# Side-chain swaps in a nanobody against the ATP synthase epsilon chain

The target was the epsilon chain of ATP synthase from *Colwellia maris*. The modelled binding site combined a helical region near its C-terminus with nearby strands and loops, and offered both hydrophobic and charged surface. All structures and binding effects were computed rather than measured, and may be mistaken.

Target sequence: MALLTVNLNVVSAEESLFSGSIKSLQITGSEGELGIMPGHAPLLTSLKPGMALITKKDGSEEVIYLSGGMLEVQPNNVTVLADIATRAADLDEQAALEAKQRAEENMNANGADVDFAVAAAQLARAVAQLRVIQATSKHN

Starting nanobody (VHH) sequence: EVQVVESGGGLVQPGGSLRLSCAASGFSFGSSILAMGWYRQAPGNQHERVAIILSDGSTDYPDSVKGRFTISRDNAKNTGYLQMNSLKSEDTAVYYCATAIVTSSGYSKAYWGQGTQVTVSS

This is the structural model for those sequences.
Amino acid sequence: MALLTVNLNVVSAEESLFSGSIKSLQITGSEGELGIMPGHAPLLTSLKPGMALITKKDGSEEVIYLSGGMLEVQPNNVTVLADIATRAADLDEQAALEAKQRAEENMNANGADVDFAVAAAQLARAVAQLRVIQATSKHN
Amino acid sequence: EVQVVESGGGLVQPGGSLRLSCAASGFSFGSSILAMGWYRQAPGNQHERVAIILSDGSTDYPDSVKGRFTISRDNAKNTGYLQMNSLKSEDTAVYYCATAIVTSSGYSKAYWGQGTQVTVSS
């Protein structure tokens, strides 16, 4: 007997961004993109900067930007514990473009071994925000 | 301990091609590669980034190499590659691979290779 929906909670340290029954979740895990459906085997994994694409019970979609965090999957219940989460409609494209430019400038900074990991993380977050913005704006 | 090793440098004529490799190893359990980048330094110049690839496959290049250089990676081997085509004398430099590694706790750190020499000369 296949489950029709699974319960999803997307929470950060400051708030709950989503709670409800869903048909599917597409999300960026540490090893790549994951598709979570009702009845998915148990899974615990870290998240990379990217999008959570939520397909609700009614078929409508919701997109949340995640900077990172943890994903816990059980057959009937899925939890995203986000470091930072922002709904796609609340992202600022100009701010994301400026953050991308700053990360690229920092990555091109001279000399020392100092900041490649920091600059790479900043760039990954900015690129992920821009992808979320572009994905949602094309469907409007 | 994490190690990053470049290979594939050498002498090539203008218009030629080289493929550089960047092998990363020694990760702790649960760690993964967030990003790989290639930097170069010619005598008398500061370091210049020539490519980066992110874990989602996104890439970026400066205008000086765009269209000629291609970064890629093989996740199964934890190895990145820089395909350099249509090489010019101004591409002569020591090329360094940088790898950002993230742990399962979200902590990240960069590791750099020792460099591989690329010389473009007739």
């Amino acid at each position: 007997m296949a489950l029709l929906t699974v319960n999803l909670n997307v929470v950060s340290a400051e708030e709950s961004l989503f709670s409800g029954s869903i048909k599917s979740l597409q999300i960026t895990g540490s090893e790549g993109e994951l598709g979570i459906m009702p009845g998915h085997a148990p899974l615990l994994t870290s998240l990379k900067p990217g999008m959570a694409l939520i397909t609700k019970k009614d078929g409508s979609e919701e997109v949340i930007y995640l900077s990172g965090g943890m994903l816990e999957v059980q057959p009937n219940n899925v939890t995203v514990l986000a470091d930072i989460a922002t709904r796609a409609a609340d992202l600022d494209e100009q701010a994301a473009l400026e953050a991308k430019q700053r990360a690229e400038e920092n990555m091109n900074a001279n000399g020392a071994d100092v900041d490649f990991a920091v600059a790479a993380a900043q760039l990954a977050r900015a690129v992920a925000q821009l992808r979320v913005i572009q994905a949602t704006s094309k469907h409007n | 301990e994490v190690q990053v090793v470049e290979s594939g440098g050498g002498l090539v004529q203008p218009g030629g091609s080289l493929r550089l490799s960047c092998a990363a190893s020694g990760f702790s359990f649960g760690s993964s590669i967030l990003a790989m980048g290639w930097y170069r330094q010619a005598p008398g110049n500061q370091h210049e980034r020539v490519a980066i690839i992110l874990s989602d496959g996104s890439t970026d290049y400066p205008d000086s190499v765009k269209g000629r250089f291609t970064i890629s990676r093989d996740n199964a081997k934890n190895t990145g590659y820089l395909q350099m085509n249509s090489l010019k004398s101004e591409d002569t430099a020591v090329y360094y691979c940088a790898t950002a590694i993230v742990t399962s706790s979200g902590y990240s750190k960069a590791y750099w290779g020792q460099g591989t020499q690329v010389t473009v000369s007739s």

Residues were numbered sequentially along each chain, not by an antibody scheme. At each step, a script applied swaps to the best design so far, called the current lead. CDR1, CDR2 and CDR3 denote the nanobody's complementarity-determining regions.

## Step 1: p.Ser58Tyr/p.Lys109Ser

As a variant of the starting design, p.Ser58Tyr/p.Lys109Ser was predicted to be a far stronger binder. The starting nanobody could not be placed reliably on the target, whereas the variant adopted a defined pose. Its Tyr58, in CDR2, lay against target Lys100, Leu123 and Val127 and hydrogen-bonded to target Glu104. Its Ser109, in CDR3, only grazed target Ala117.

Tyrosine plausibly suited this patch by covering aliphatic surface with its ring while offering a hydroxyl to the acid. Removing the long, charged lysine may also have helped, and the two effects were not separated. Both swaps were carried forward.

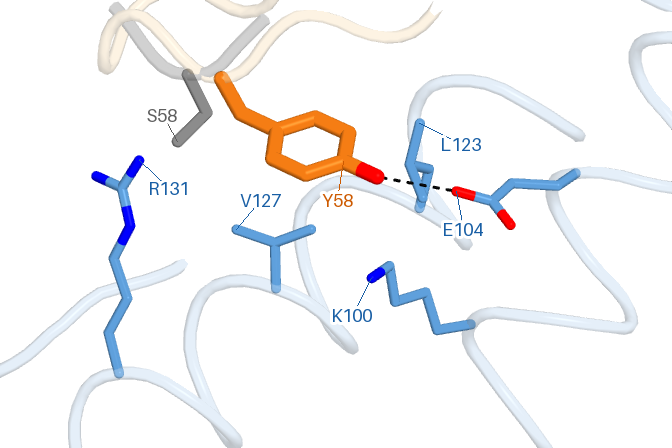
The p.Ser58Tyr swap, with the old side chain in gray, the new one in orange, and target Lys100, Glu104, Leu123, Val127 and Arg131 in blue. Here and below, any dashes link polar atoms that lie close in one sampled model; the text counts only contacts that most of the models share.

## Step 2: p.Ala35Met/p.Ser55Ile/p.Ser108Trp

With p.Ala35Met/p.Ser55Ile/p.Ser108Trp, the complex was predicted to form far less readily. In the current lead, Ala35 rested on target Phe116, Ser55 met target Lys48, and Ser108 lightly touched target Ala117 and Ala121. The variant had no reliable pose and was dropped. All three swaps added bulk at the interface, so crowding was a possible cause, but no single swap could be blamed.

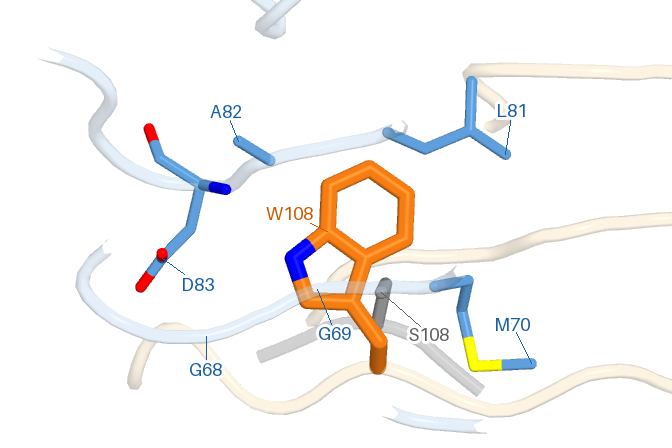
The p.Ser108Trp swap near target Gly68, Met70, Leu81 and Asp83, with the previous binder superposed on the new pose.

## Step 3: p.Ser32Ala/p.Leu34Phe

Versus the current lead, p.Ser32Ala/p.Leu34Phe was predicted to bind about equally well. In CDR1, Ser32 had hydrogen-bonded to the backbone of target Ser30, while alanine, lacking a hydroxyl, made no lasting contact. Binder Leu34 had met target Ala121 and Ala124, and phenylalanine instead covered target Ala117, Ala120 and Ala121.

Elsewhere, binder Ala100 gained contact with target Ala117, and binder Ser55 lost its packing against target Lys48. These gains and losses may have offset each other. Neither swap was kept.

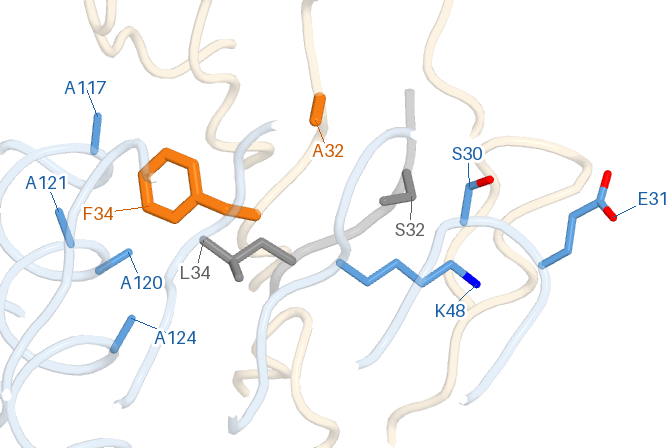
The p.Ser32Ala/p.Leu34Phe swaps with target Ser30, Lys48, Ala117, Ala120, Ala121 and Ala124.

## Step 4: p.Ser28Pro/p.Tyr58Ser/p.Ala110Gly

As a variant of the current lead, p.Ser28Pro/p.Tyr58Ser/p.Ala110Gly was a far weaker predicted binder. Binder Ser28 had made no persistent contact, but the other swaps removed interface atoms. Position 58 lost the ring that met target Lys100, Leu123 and Val127, along with the hydroxyl suited to target Glu104. Position 110 lost its methyl group beside target Phe116 and Ala117.

The variant could not be positioned with confidence and was discarded. This fitted a role for Tyr58 without isolating it.

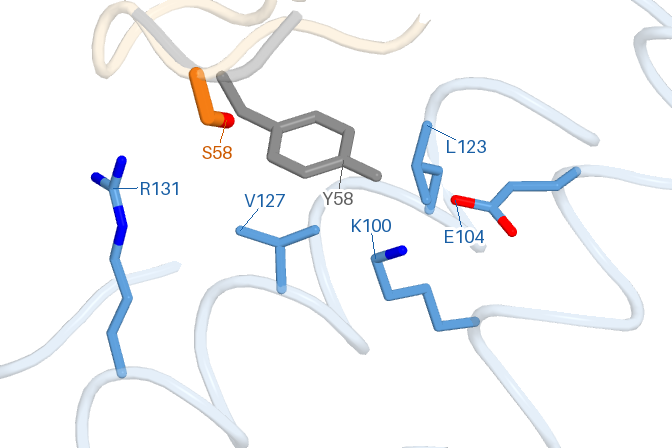
The p.Tyr58Ser swap with target Lys100, Glu104, Leu123, Val127 and Arg131.

## Step 5: p.Leu54Tyr/p.Ala100Met

Upon introduction of p.Leu54Tyr/p.Ala100Met, the complex was expected to form much less readily. Binder Leu54, in CDR2, had fitted against a hydrophobic patch of target Leu123, Ala124 and Val127. Binder Ala100, in CDR3, had sat against target Phe116. No dependable pose remained after the swaps, perhaps because these positions lacked room for an aromatic ring or a long methionine. The current lead was retained.

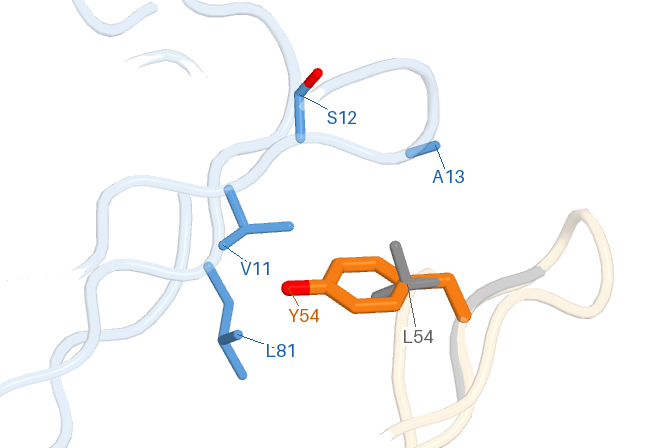
The p.Leu54Tyr swap near target Val11, Ser12, Ala13 and Leu81, with the previous binder overlaid on the new pose.

## Step 6: p.Leu54Met/p.Tyr58Trp

Compared with the current lead, p.Leu54Met/p.Tyr58Trp was computed to bind far worse. Binder Leu54 and Tyr58 had shared target Leu123 and Val127, and their replacement left the pose uncertain. Although both swaps preserved hydrophobic character, methionine is more flexible than leucine, and tryptophan is larger than tyrosine and lacks its hydroxyl. Side-chain shape, or the hydrogen bond to target Glu104, may therefore have mattered. The pair was not adopted.

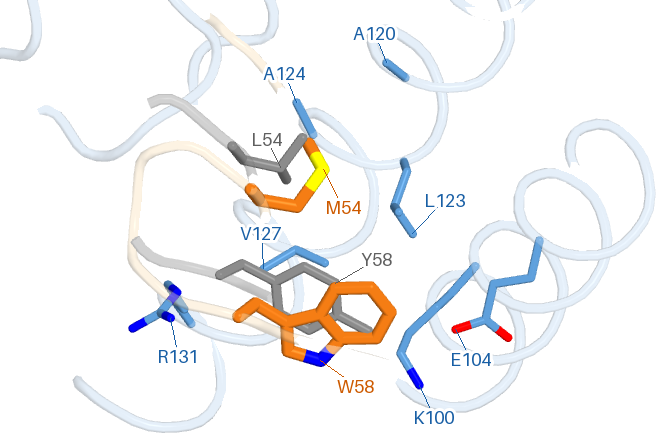
The p.Leu54Met/p.Tyr58Trp swaps with target Lys100, Glu104, Leu123, Ala124 and Val127.

## Step 7: p.Ala98Met/p.Ala100Val

The p.Ala98Met/p.Ala100Val variant of the current lead was modelled as a much weaker binder. Both CDR3 alanines had lain against target Phe116, and the variant found no convincing placement. Their short side chains probably left space for the target's ring, which either larger residue could have obstructed. Both alanines were retained.

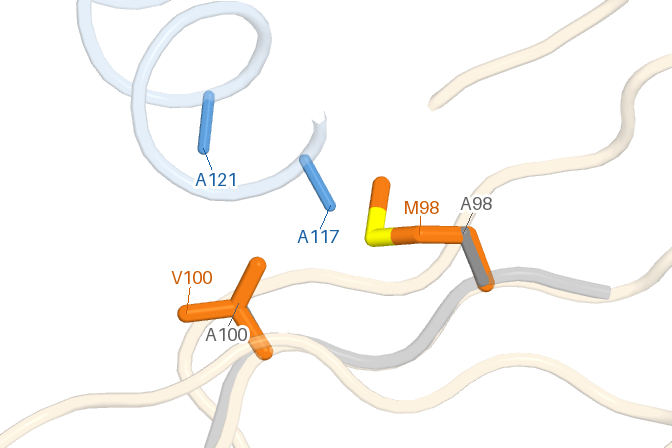
The p.Ala98Met/p.Ala100Val swaps near target Ala117 and Ala121, with the previous binder superposed on the new pose.

## Step 8: p.Ala100Ile/p.Ala110Tyr

With p.Ala100Ile/p.Ala110Tyr, the complex was predicted to form far less readily. Binder Ala100 and Ala110 had both contacted target Phe116, and Ala110 also reached target Ala117. The variant lacked a trustworthy pose and was set aside. Methionine, valine and isoleucine at position 100 had now each accompanied a large loss. That suggested a tight size limit, although none was tested alone.

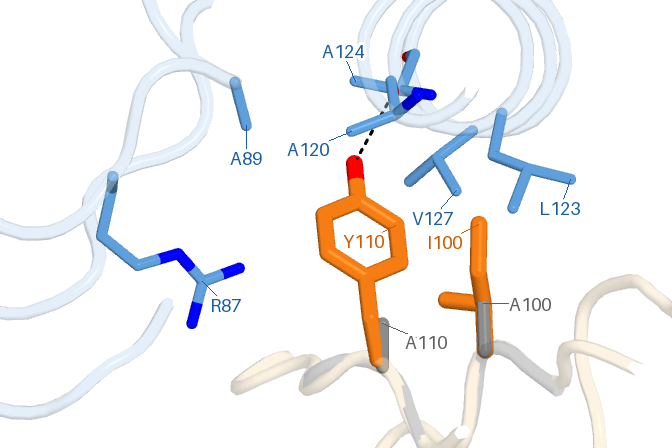
The p.Ala100Ile/p.Ala110Tyr swaps near target Arg87, Ala89, Leu123 and Val127, with the previous binder overlaid on the new pose.

## Step 9: p.Thr103Asn/p.Ala110Met

Versus the current lead, p.Thr103Asn/p.Ala110Met was predicted to bind far worse. Binder Asn103 brushed target Ser46, as threonine had. Binder Met110 kept alanine's contacts with target Phe116 and Ala117 and added target Asp115. Binder Phe29 and Leu34 gained packing against target Leu44 and Pro49, respectively, and binder Ser32 gained a hydrogen bond to target Ser46.

These contacts did not explain the loss, which showed that added contacts need not improve a prediction. The swaps were rejected.

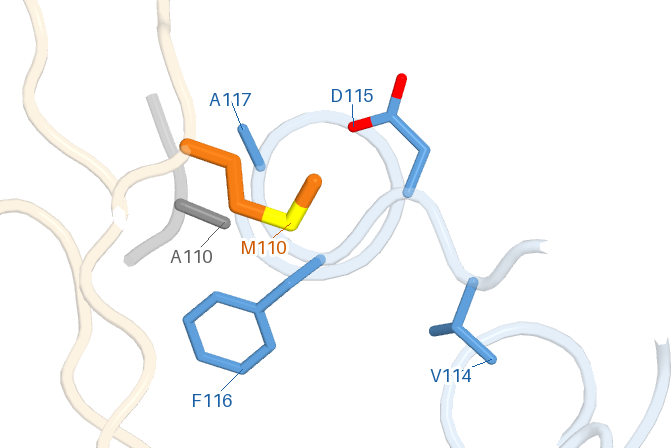
The p.Ala110Met swap with target Val114, Asp115, Phe116 and Ala117.

## Step 10: p.Gly37Phe/p.Ser108Leu

As a variant of the current lead, p.Gly37Phe/p.Ser108Leu was expected to be a far weaker binder. Binder Gly37 had just reached target Phe116, and binder Ser108 had skimmed target Ala117 and Ala121. No reliable pose survived. A ring at position 37 may have competed for the space occupied by target Phe116, though an effect of the leucine could not be excluded. The current lead stood.

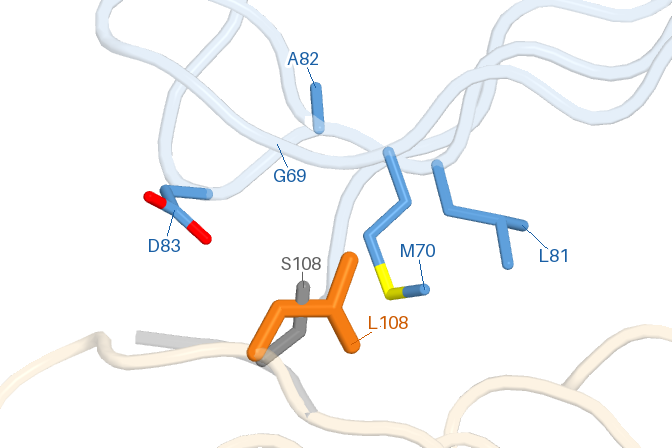
The p.Ser108Leu swap near target Gly69, Met70, Leu81 and Asp83, with the previous binder superposed on the new pose.

## Step 11: p.Val102Leu/p.Thr103Ser/p.Ser108Trp

Upon introduction of p.Val102Leu/p.Thr103Ser/p.Ser108Trp, the complex was predicted to form more readily. In CDR3, Val102 had made no stable contact, whereas the longer leucine reached target Ser30 and Lys48. At position 103, a marginal touch on target Ser46 became a backbone hydrogen bond. Binder Trp108 spread over target Pro49, Ala120 and Ala121, a surface of compact nonpolar residues that plausibly suited a broad ring. Binder Leu34 exchanged target Ala121 for Lys48, and binder Asp60 came against target Glu104.

Trp108 had also appeared in step 2, so that loss probably involved the swaps accompanying it there. All three present swaps entered the current lead, with their individual contributions unresolved.

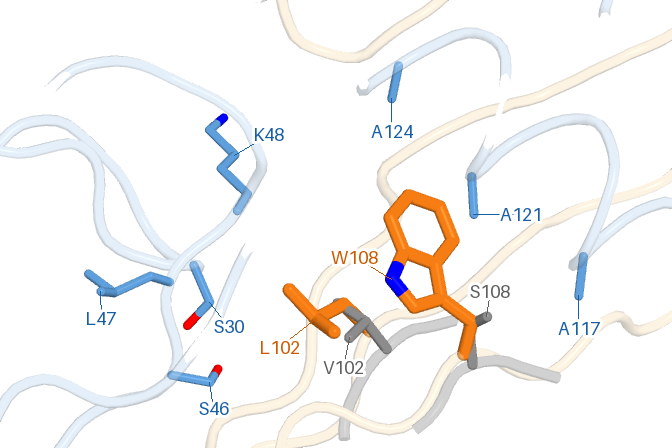
The p.Val102Leu/p.Ser108Trp swaps with target Ser30, Ser46, Lys48, Ala117 and Ala121.

## Step 12: p.Ser103Thr/p.Trp108Ser/p.Ser109Pro

Against the current lead, p.Ser103Thr/p.Trp108Ser/p.Ser109Pro was computed to bind about equally well. Binder Thr103 kept the backbone hydrogen bond to target Ser46, so that bond did not require serine at position 103. The tryptophan packing disappeared, and binder Ser108 and Pro109 only grazed target Ala117, as Ser109 had.

Target Lys48 lost a hydrogen bond from binder Ser55 but gained bonds with binder Ser32 and the backbone of Ile33. Target Ser30 packed against binder Ser32 instead of Leu102, and binder Asp60 drew away from target Glu104. The new CDR1 contacts may have compensated for the missing ring. The swaps were not carried forward.

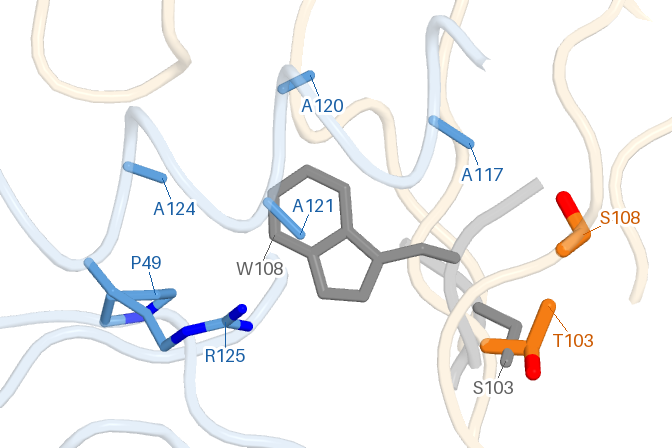
The p.Ser103Thr/p.Trp108Ser swaps with target Pro49, Ala117, Ala120, Ala121, Ala124 and Arg125.

## Step 13: p.Phe29Ser/p.Ser105Gly

As a variant of the current lead, p.Phe29Ser/p.Ser105Gly was predicted to be about as effective a binder. Binder position 29 made no sustained contact with either side chain, and position 105 lost only a faint touch on target Met70. Also lost were the packing of binder Asp60 on target Glu104, that of binder Leu102 on target Ser30, and the backbone bond from binder Ser103 to target Ser46. These interactions thus appeared dispensable in this setting. The current lead was unchanged.

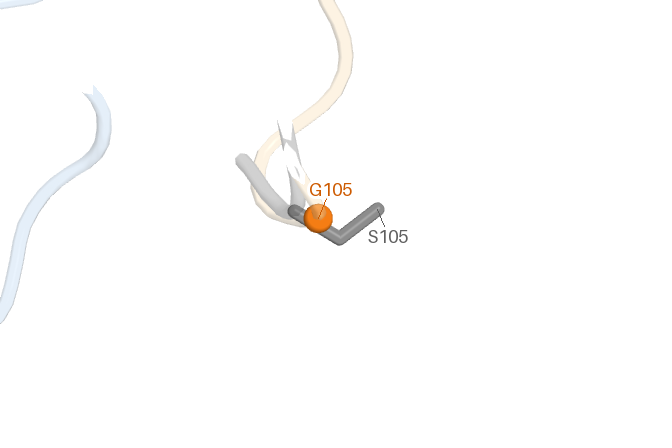
The p.Ser105Gly swap, with no target residue close enough to be drawn.

## Step 14: p.Ser28Pro/p.Tyr107Val

With p.Ser28Pro/p.Tyr107Val, the complex was predicted to form slightly more readily. Neither binder position contacted the target consistently before or after, so direct contacts did not explain the small gain. Proline and the branched valine both restrict backbone motion and might have favored suitable loop shapes. The result also made Pro28 a less likely cause of the loss in step 4. Both swaps were kept.

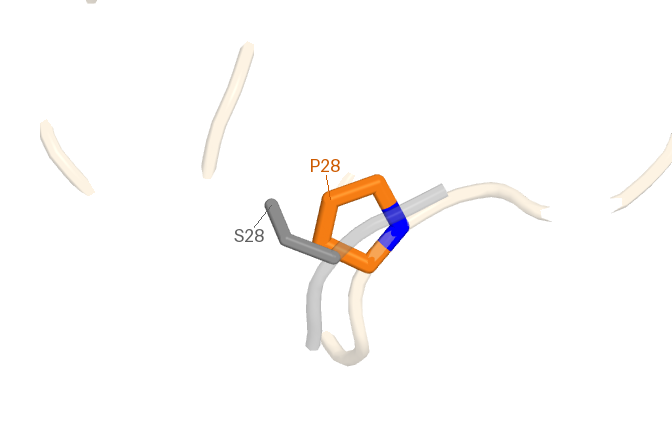
The p.Ser28Pro swap, with no target residue near enough to appear.

## The final design

The best design overall came from step 14 and carried p.Ser28Pro/p.Ser58Tyr/p.Val102Leu/p.Thr103Ser/p.Tyr107Val/p.Ser108Trp/p.Lys109Ser. It was predicted to bind far better than the starting nanobody, and its interface was modelled with moderate confidence.

Final sequence: EVQVVESGGGLVQPGGSLRLSCAASGFPFGSSILAMGWYRQAPGNQHERVAIILSDGYTDYPDSVKGRFTISRDNAKNTGYLQMNSLKSEDTAVYYCATAILSSSGVWSAYWGQGTQVTVSS

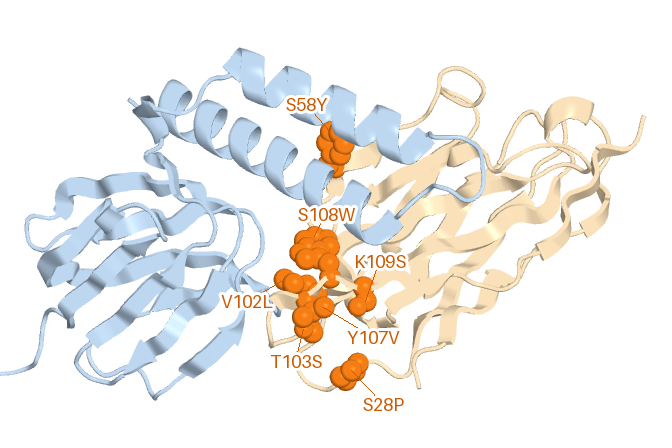
The whole final complex, with the target in pale blue, the binder in pale orange, and side chains differing from the start as orange spheres.

## What the predictions favored

The predictions favored room for target Phe116. Binder Ala35, Ala98, Ala100 and Ala110 surrounded it, together with Ile52 and framework Tyr39 and Trp112. Further along the target helix, the favored pair was an aliphatic Leu54 and an aromatic Tyr58, covering target Leu123 and Val127, with the tyrosine hydrogen-bonded to target Glu104. Binder Asp56 formed a salt bridge with target Arg131, and framework Arg49 hydrogen-bonded to target Asn108, although neither binder residue was varied.

The side facing target Ser30, Ser46, Lys48 and Pro49 was more tolerant. Binder Leu102, Ser103 and Trp108 were favored as a group, but other contact arrangements were predicted to serve about as well.

The changes to avoid were replacing binder Leu54 or Tyr58 and adding bulk at binder positions 35, 37, 98, 100 or 110. Although such swaps were never tested singly, every variant containing one was predicted to bind far worse.